# Editing a minibinder against a cupin domain protein

A tryptophan on a helical turn marked the binding site on this target, an (S)-ureidoglycine aminohydrolase cupin domain-containing protein from Hyphomicrobiales. With aromatic residues from nearby strands, it formed a nonpolar pocket.

Target sequence: MSSPDFAAAALDAVVLEPAPINPEWIVTGAPLARSVEIFRSPDGAATCNVWDCTAGTFKWYFGVDETVHILQGEVEVTAQDGSVRVLKPGEVAFFASGTWATWRIENYVRKLAYCRHSMPLLLAYSLRAIGKLMRMSGLKSAAPDSGLGGNKVA

Starting binder sequence: VGLLLEFFFFFFFFFYLRRRRRRYEEFVKKYGKPPPPGSPSIPPGMTPEEYREYLELDAIMYLEEQFRRQ

Structure prediction before any mutation:
Amino acid sequence: MSSPDFAAAALDAVVLEPAPINPEWIVTGAPLARSVEIFRSPDGAATCNVWDCTAGTFKWYFGVDETVHILQGEVEVTAQDGSVRVLKPGEVAFFASGTWATWRIENYVRKLAYCRHSMPLLLAYSLRAIGKLMRMSGLKSAAPDSGLGGNKVA
Amino acid sequence: VGLLLEFFFFFFFFFYLRRRRRRYEEFVKKYGKPPPPGSPSIPPGMTPEEYREYLELDAIMYLEEQFRRQ
């Protein structure tokens, strides 16, 4: 789906889908996780996600920078540097890309997550500029208009 | 931007994007589509390094699609 200029969602109305944790990362228990991406930035580098999980302990590798906002329940996090923190509703935490953490959930946790992948700014602007130039120059003038078919002009 | 710059960037971006799309499709074929970021749900067999590469490719593919629709 394309990214709109404006989007909103009620967090209690989003539909989470099963997102099984890699069994190799589960330390104890049988945590059952679910997730959904609710928004994505136009350049694709940032997402807004909802996730929840039942009781268990598991490792988490962060493939992007992730800021977590706890919505419900709580989780004990042991960060890669060894620091330990229990995160409760209303609290936020940051996890750097390329790092591990251990998450211990006694009962349940639900979080909102803001994930950002670093993309060089010049590359993003270049892609945006080239795409615009290609459309304006007619290099992709064969793109179909609606209902009237491809290479046709309405 | 001038016509010469347009031709240079078109050739570069076409080749670059084609390679990135091929690599992305290889990932999805091999491992299936991972769930969105924000979960510890890396497909079995995918390494952390591969997962970071996949996430980068996914963002590039999304950006390409958005530019196509403008």
């Amino acid at each position: 789906m394309s990214s709109p200029d404006f989007a909103a969602a009620a967090l209690d109305a989003v539909v989470l889908e099963p997102a099984p944790i890699n069994p190799e990362w589960i330390v104890t228990g049988a945590p059952l996780a679910r997730s959904v991406e609710i928004f994505r930035s136009p350049d694709g580098a940032a997402t807004c996600n909802v996730w929840d999980c039942t009781a268990g302990t598991f490792k988490w590798y962060f493939g992007v920078d992730e800021t977590v906002h706890i919505l419900q329940g709580e989780v004990e996090v042991t960060a890669q540097d060894g620091s330990v923190r229990v995160l409760k509703p209303g609290e936020v935490a940051f996890f750097a890309s390329g790092t591990w953490a251990t998450w211990r959930i006694e009962n349940y946790v639900r979080k909102l997550a803001y994930c950002r992948h670093s993309m060089p700014l010049l590359l993003a602007y270049s892609l945006r500029a080239i795409g615009k130039l290609m459309r304006m120059s007619g290099l992709k003038s064969a793109a179909p208009d609606s209902g009237l078919g491809g290479n046709k002009v309405a | 931007v001038g016509l010469l710059l347009e031709f240079f960037f078109f050739f570069f971006f076409f080749f670059y994007l084609r390679r990135r799309r091929r690599r992305y499709e290889e990932f999805v074929k091999k491992y299936g589509k991972p769930p969105p970021p924000g979960s510890p749900s890396i497909p079995p067999g995918m390494t952390p390094e591969e997962y970071r590469e996949y996430l980068e490719l996914d963002a590039i593919m999304y950006l390409e699609e958005q530019f196509r629709r403008q």

The 70-residue binder had two helices joined by a loop, whose P40 lay against that tryptophan, target W25. Its first helix touched a hydrophobic patch around target I130, while its second ran from target Y61 toward R40. All structures and binding outcomes described here were computed, and none was measured. Each trial began from the running best, initially the starting design.

## Trial 1: F9->I, P37->T, D58->E, R68->E

In the binder, first-helix F9 grazed target I130, while loop residue P37 touched target C115 and hydrogen-bonded through its backbone to N49. On the second helix, D58 paired with target R40 and R68 had no steady partner. The variant's predicted affinity stayed about level with the running best, which was retained.

I9 met target L133, T37 hydrogen-bonded to target T47 and N49, and E58 kept the salt bridge. The pose shifted, however, and lost packing on target E37 and V64 may have offset any gain.

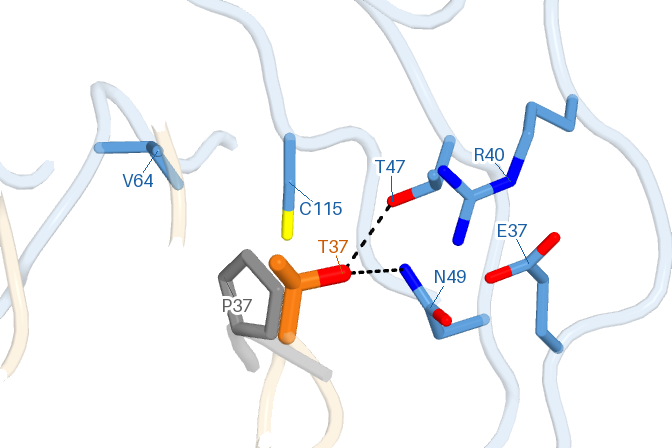
P37->T near target T47, N49 and C115, with the old side chain gray, the new one orange and target residues blue. Here and below, any dashes link polar atoms that lie close in one sampled model; the text counts only contacts that most of the models share.

## Trial 2: E56->N

Binder E56, on the second helix, rested against target H117. As modeled, shortening and neutralizing it appeared to leave binding essentially unaffected, and the edit was not kept. N56 only brushed target H117 and S118, suggesting that the glutamate had offered little net benefit.

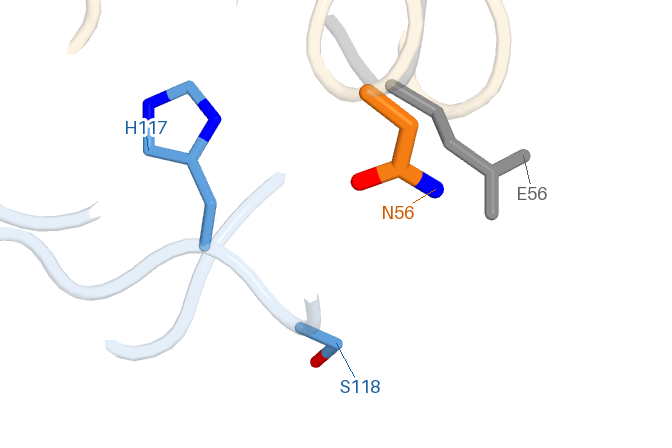
E56->N beside target H117 and S118.

## Trial 3: F10->K, F13->L, P48->N, F67->L

On the binder's first helix, F10 touched target M134 and L139, and F13 touched target L127 and I130. On the second, P48 met target Y61 and W100, and F67 grazed target L127. With these edits the predicted interaction was reinforced, and all were carried forward.

In a shifted pose, N48 still touched target Y61, but the other new residues had no steady partners. These contacts did not explain the gain, and no single edit could be credited.

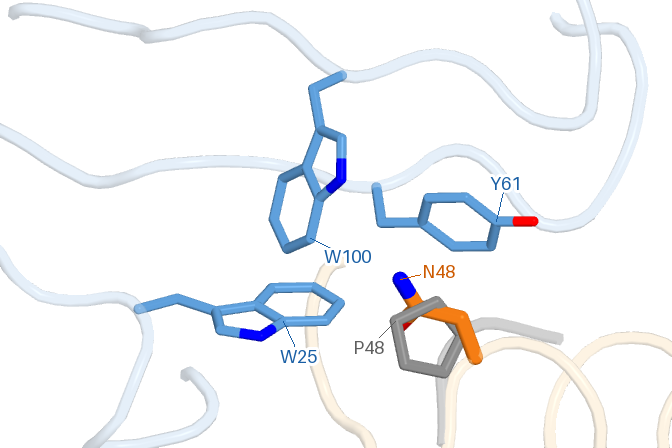
P48->N with target W25, Y61 and W100.

## Trial 4: S41->V, A59->T

Binder loop residue S41 hydrogen-bonded to the backbone of target A19 and P20, while second-helix A59 lay against target H117. This variant was predicted to bind far more loosely and was discarded.

No reliable pose emerged. Valine lacks serine's hydroxyl, and threonine needs more room than alanine, so either edit could have been responsible.

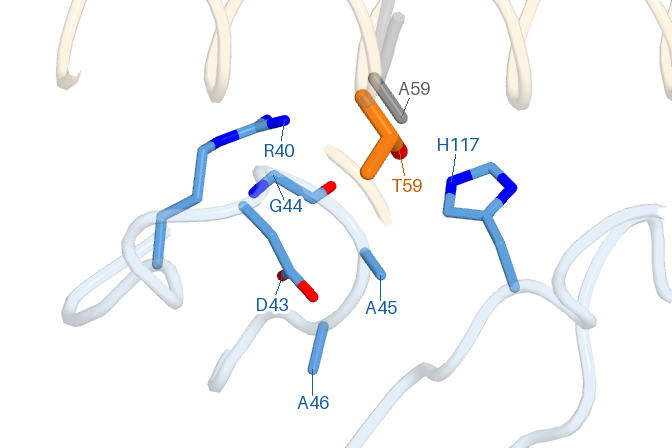
A59->T near target G44 and H117, with the variant laid onto the earlier pose.

## Trial 5: F9->Q, G38->W, S41->L, Y62->W

Binder F9 now lacked a steady partner. In the loop, the G38 backbone hydrogen-bonded to target K111, and S41 to target A19 and P20. Second-helix Y62 covered target R40, P42 and G44. The variant's predicted affinity sank far below the running best, which stood.

The binder could not be placed with confidence. Bulky replacements in a close-fitting loop were a plausible cause, though not an isolated one.

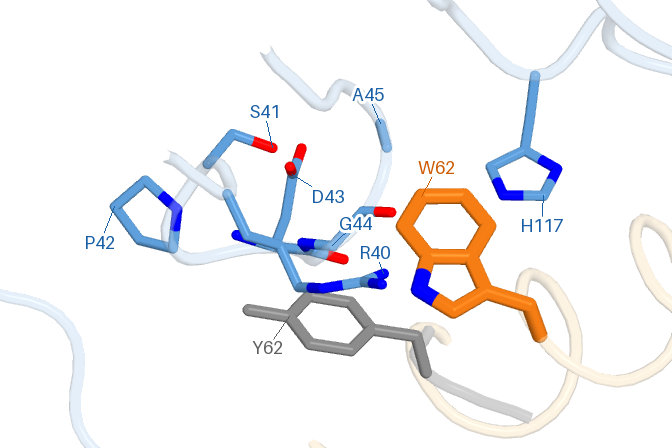
Y62->W near target R40, P42 and G44.

## Trial 6: I42->M

Binder loop residue I42 leaned on target N22 and W25. Modeling methionine there appeared to enhance binding, and the variant became the running best.

M42 kept the tryptophan contact and hydrogen-bonded through its backbone to target N22. Nearby, binder P44 met target P23, and the binder's G45 backbone bonded to target E24. An unbranched, flexible side chain probably let the loop settle more closely.

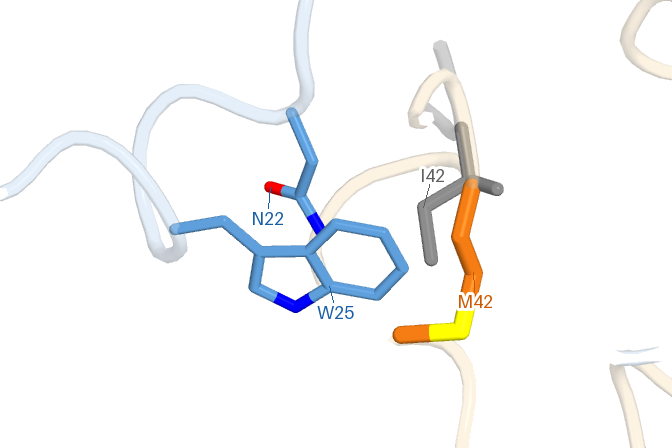
I42->M beside target N22 and W25.

## Trial 7: E6->Q, F9->Y, Y62->F, Q66->H

On the binder's first helix, E6 had no steady partner and F9 touched target I130. On the second, Y62 hydrogen-bonded to target S3, and Q66 to the backbone of target M1 and S3. The computed interaction was largely undisturbed by these edits, and none was adopted.

Q6 grazed target L133, Y9 met target S126, and H66 met target P42. F62 preserved the ring's packing on target R40, P42 and G44, suggesting that the hydroxyl was dispensable here.

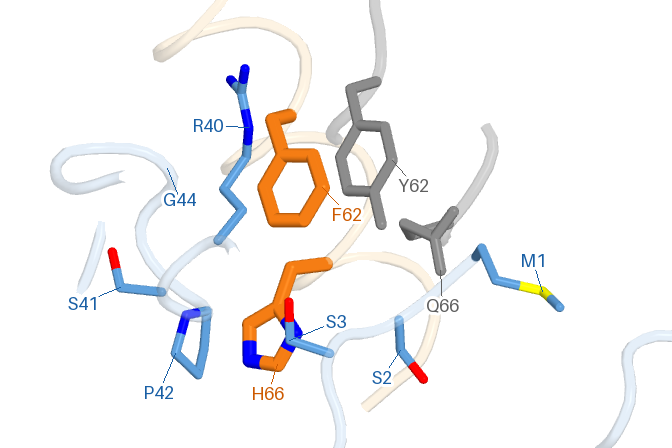
Y62->F and Q66->H near target M1, S3, R40 and P42.

## Trial 8: G38->H

Binder G38 offered target K111 a backbone hydrogen bond. With histidine in its place, the binder was predicted to hold the target far more loosely, so glycine stayed.

There was no dependable pose to inspect. Glycine takes little room and permits unusual backbone angles, and either property may have suited this loop.

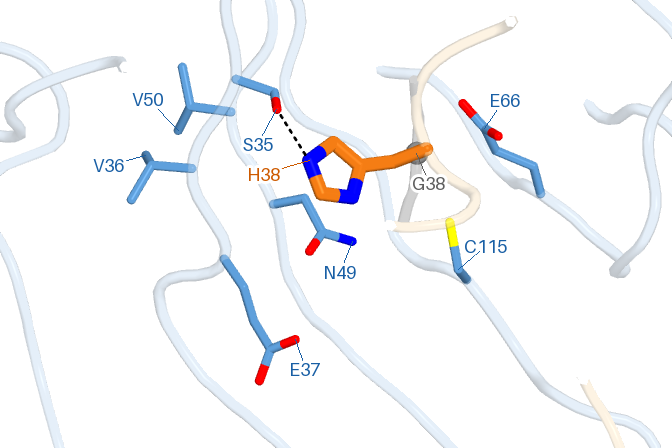
G38->H near target S35, E37, N49 and C115.

## Trial 9: E6->K, S39->D, R52->M, Y62->A

Binder E6 made no lasting contact, and loop residue S39 hydrogen-bonded to target W51. On the second helix, R52 lay on target Y61 and G63, while Y62 engaged target S3, R40, P42 and G44. The variant's predicted affinity fell far below the running best, and it was dropped.

Its placement was uncertain. Removing the aromatic ring or bringing a charge beside the nonpolar pocket could each have been costly.

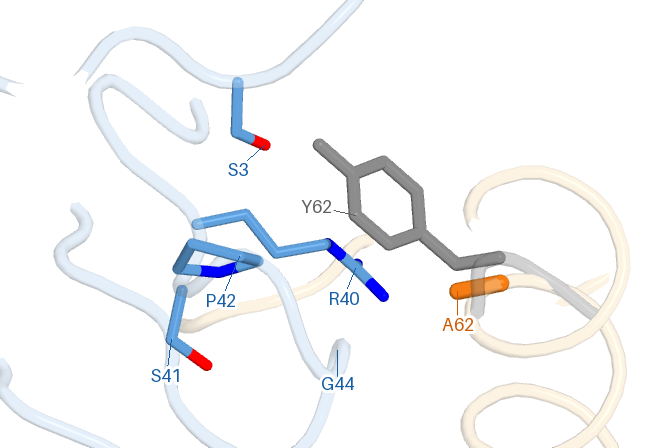
Y62->A near target S3, R40 and P42, with the variant laid onto the earlier pose.

## Trial 10: E56->Q, Q66->D

Binder E56 only skimmed target H117, while Q66 bonded to the backbone of target M1 and S3. In the model, this pair of edits appeared to enhance binding, and both were kept.

The pose shifted, and binder G45 lost its bond to target E24. Q56 nestled against target S118 and hydrogen-bonded to its backbone, while D66 bonded to target S3. Glutamine can donate hydrogen bonds, unlike glutamate, and reaches farther than the asparagine tried earlier. That may have helped, although D66 could also have contributed.

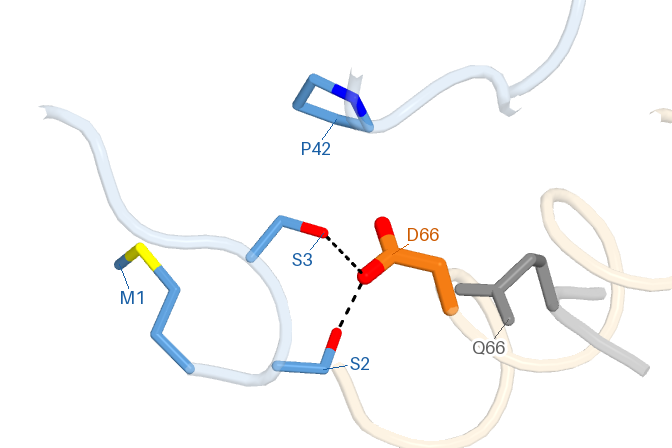
Q66->D with target M1, S2, S3 and P42.

## Trial 11: E6->Y, G45->Y

Binder E6 still had no steady partner, and loop residue G45 brushed target E24. These edits severely undermined the predicted interaction and were set aside.

Neither tyrosine made a lasting contact, though binder R52 reached target G98 and binder Q56 reached target P120. The contacts left the loss unexplained, but the loop may have needed glycine's flexibility.

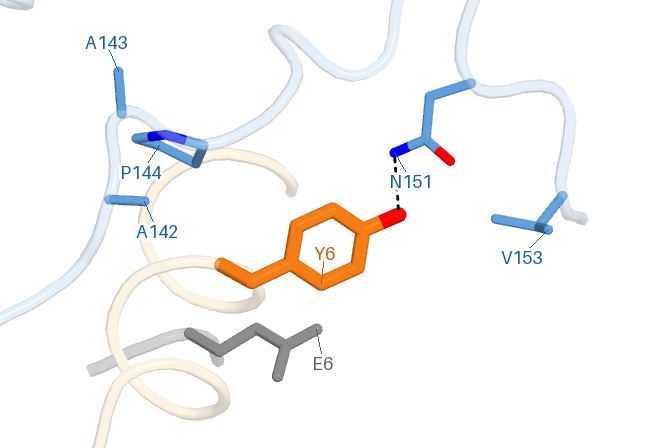
E6->Y with target A142, P144 and V153.

## Trial 12: M42->I

Binder M42 rested on target W25, its backbone bonded to target N22. On reverting to isoleucine, the binder was predicted to bind more loosely, so methionine remained.

I42 kept the tryptophan contact but lost the backbone bond, and binder Q56 traded its bond to target S118 for one to H117. Branching close to the backbone again seemed to hinder the loop's fit.

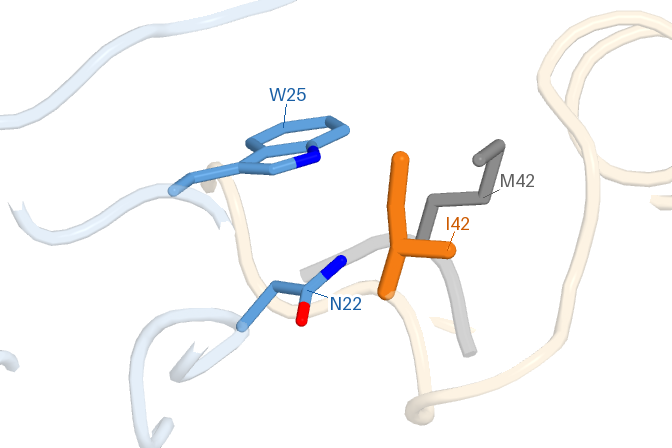
M42->I beside target N22 and W25.

## Trial 13: P37->I, S39->H, Y62->F, D66->G

Binder P37 touched target C115 and H117, and Y62 covered target R40, P42 and G44. Binder S39 and D66 hydrogen-bonded to target W51 and S3, respectively. The variant's expected affinity dropped far below the running best, which was retained.

No trustworthy pose was found. F62 had been tolerated in another combination, so loop crowding or a helix-weakening glycine seemed likelier causes.

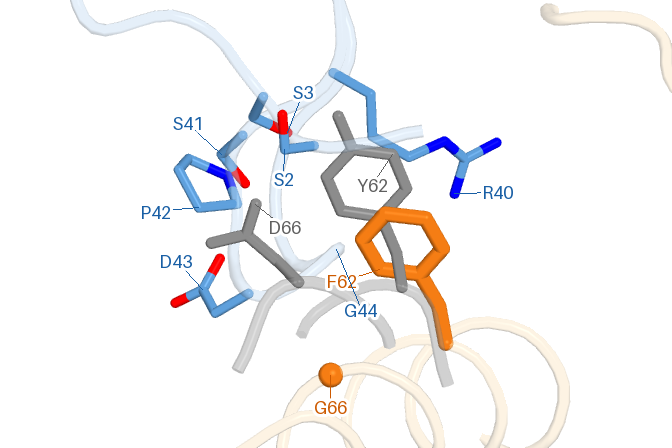
Y62->F and D66->G near target S3, R40 and P42.

## Trial 14: P37->A

Binder P37 sat against target C115 and H117. Modeled alone, the change to alanine appeared to strengthen binding, and it was carried forward.

A37 still touched target C115. On the binder's second helix, Q56 and I60 gained packing on target P120, and L63 on target L123, although Y62 left target P42. Removing proline's rigid ring may have let that helix seat better.

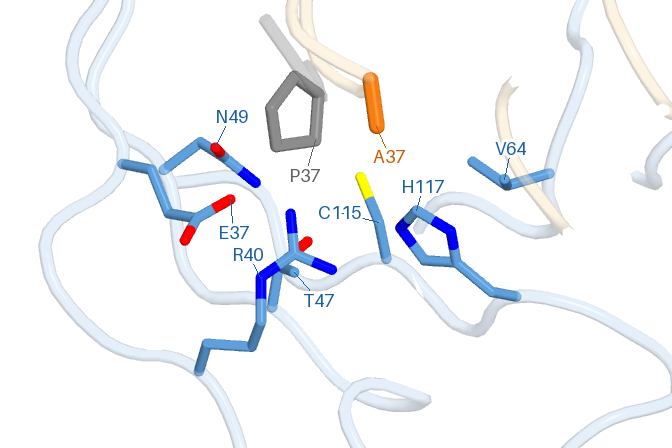
P37->A near target N49, C115 and H117.

## Trial 15: G38->H, D66->T

The binder's G38 backbone bonded to target K111, and D66 now rested on target P42. With these edits, binding was predicted to be looser, and neither was kept.

This time histidine was accommodated, keeping the backbone bond, hydrogen-bonding to target S35 and N49 and touching W51. T66 bonded to the backbone of target P42. Yet binder P36, A37 and P44 lost their packing, suggesting that the new contacts came at the surrounding loop's expense, though the edits were not separated here.

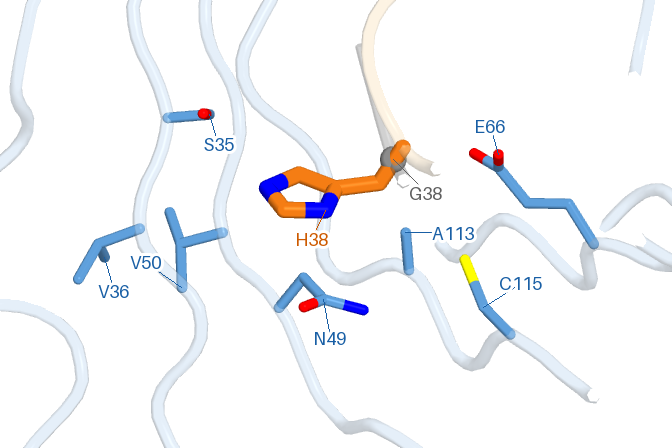
G38->H near target S35, N49 and C115.

## Trial 16: R52->F, E65->Q

On the binder's second helix, R52 lay on target Y61 and G63 and hydrogen-bonded to the tyrosine, while E65 touched target M1 and S2. The edits greatly undermined the computed interaction and were rejected.

F52 kept the packing without the hydrogen bond, Q65 had no steady partner, and binder M42 lost its bond to target N22. Binder P36 and P44 also lost packing, so the disturbance probably spread into the loop.

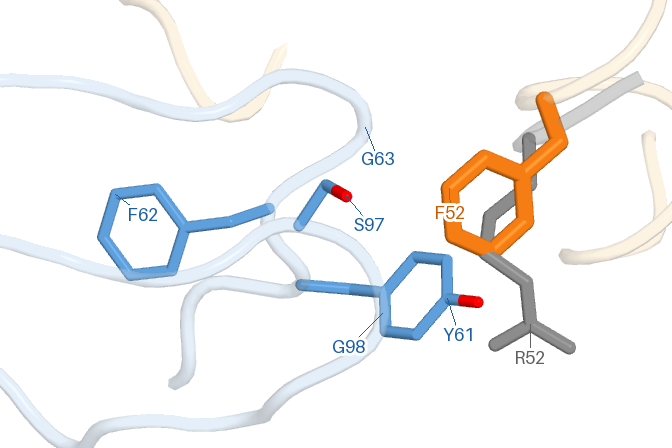
R52->F near target Y61, G63 and S97.

## Trial 17: P40->A

Binder P40 filled the pocket of target I21, W25, W51, F58 and W60, with a backbone bond to target N22. The alanine variant's predicted affinity sank below the running best, so proline stayed.

A40 retained most of these contacts but no longer reached target W51, which also lost its bond to binder S39. Although binder G45 regained its bond to target E24, the smaller residue probably left the pocket underfilled.

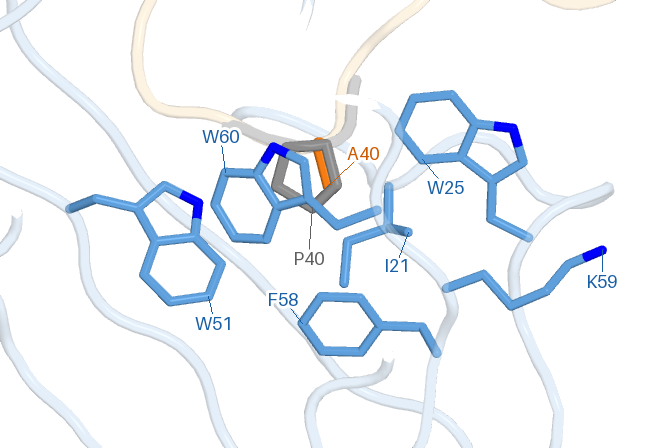
P40->A among target I21, W25, W51, F58 and W60.

## The resulting design

The overall best came from trial 14 and was predicted to bind far better than the start, in a confidently modeled pose. It carried F10->K, F13->L, P37->A, I42->M, P48->N, E56->Q, Q66->D and F67->L.

Final binder sequence: VGLLLEFFFKFFLFFYLRRRRRRYEEFVKKYGKPPPAGSPSMPPGMTNEEYREYLQLDAIMYLEEDLRRQ

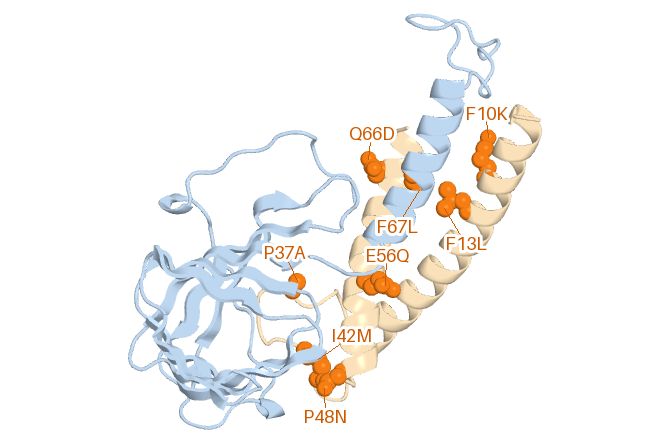
The final complex, with the target pale blue, the binder pale orange and side chains that differ from the start as orange spheres.

## What this target wanted from a binder

The predictions favored a closely fitted binder loop. Single edits supported alanine over proline at 37, glycine at 38, proline at 40 in the aromatic pocket, and methionine over isoleucine at 42 against target W25. Combined edits suggested keeping small, hydrogen-bonding serines at 39 and 41, and glycine at 45.

On the second helix, where evidence came mostly from combinations, the favored design placed arginine at 52 against target Y61, glutamine at 56 toward target S118, an acid at 58 opposite target R40, alanine at 59 against target H117, and an aromatic ring at 62 over target R40 and G44. The first helix's phenylalanines at 10 and 13 appeared replaceable.

The predictions generally disfavored enlarging the loop's glycines and serines, even when that created new contacts, and they disfavored shrinking the proline that filled the pocket.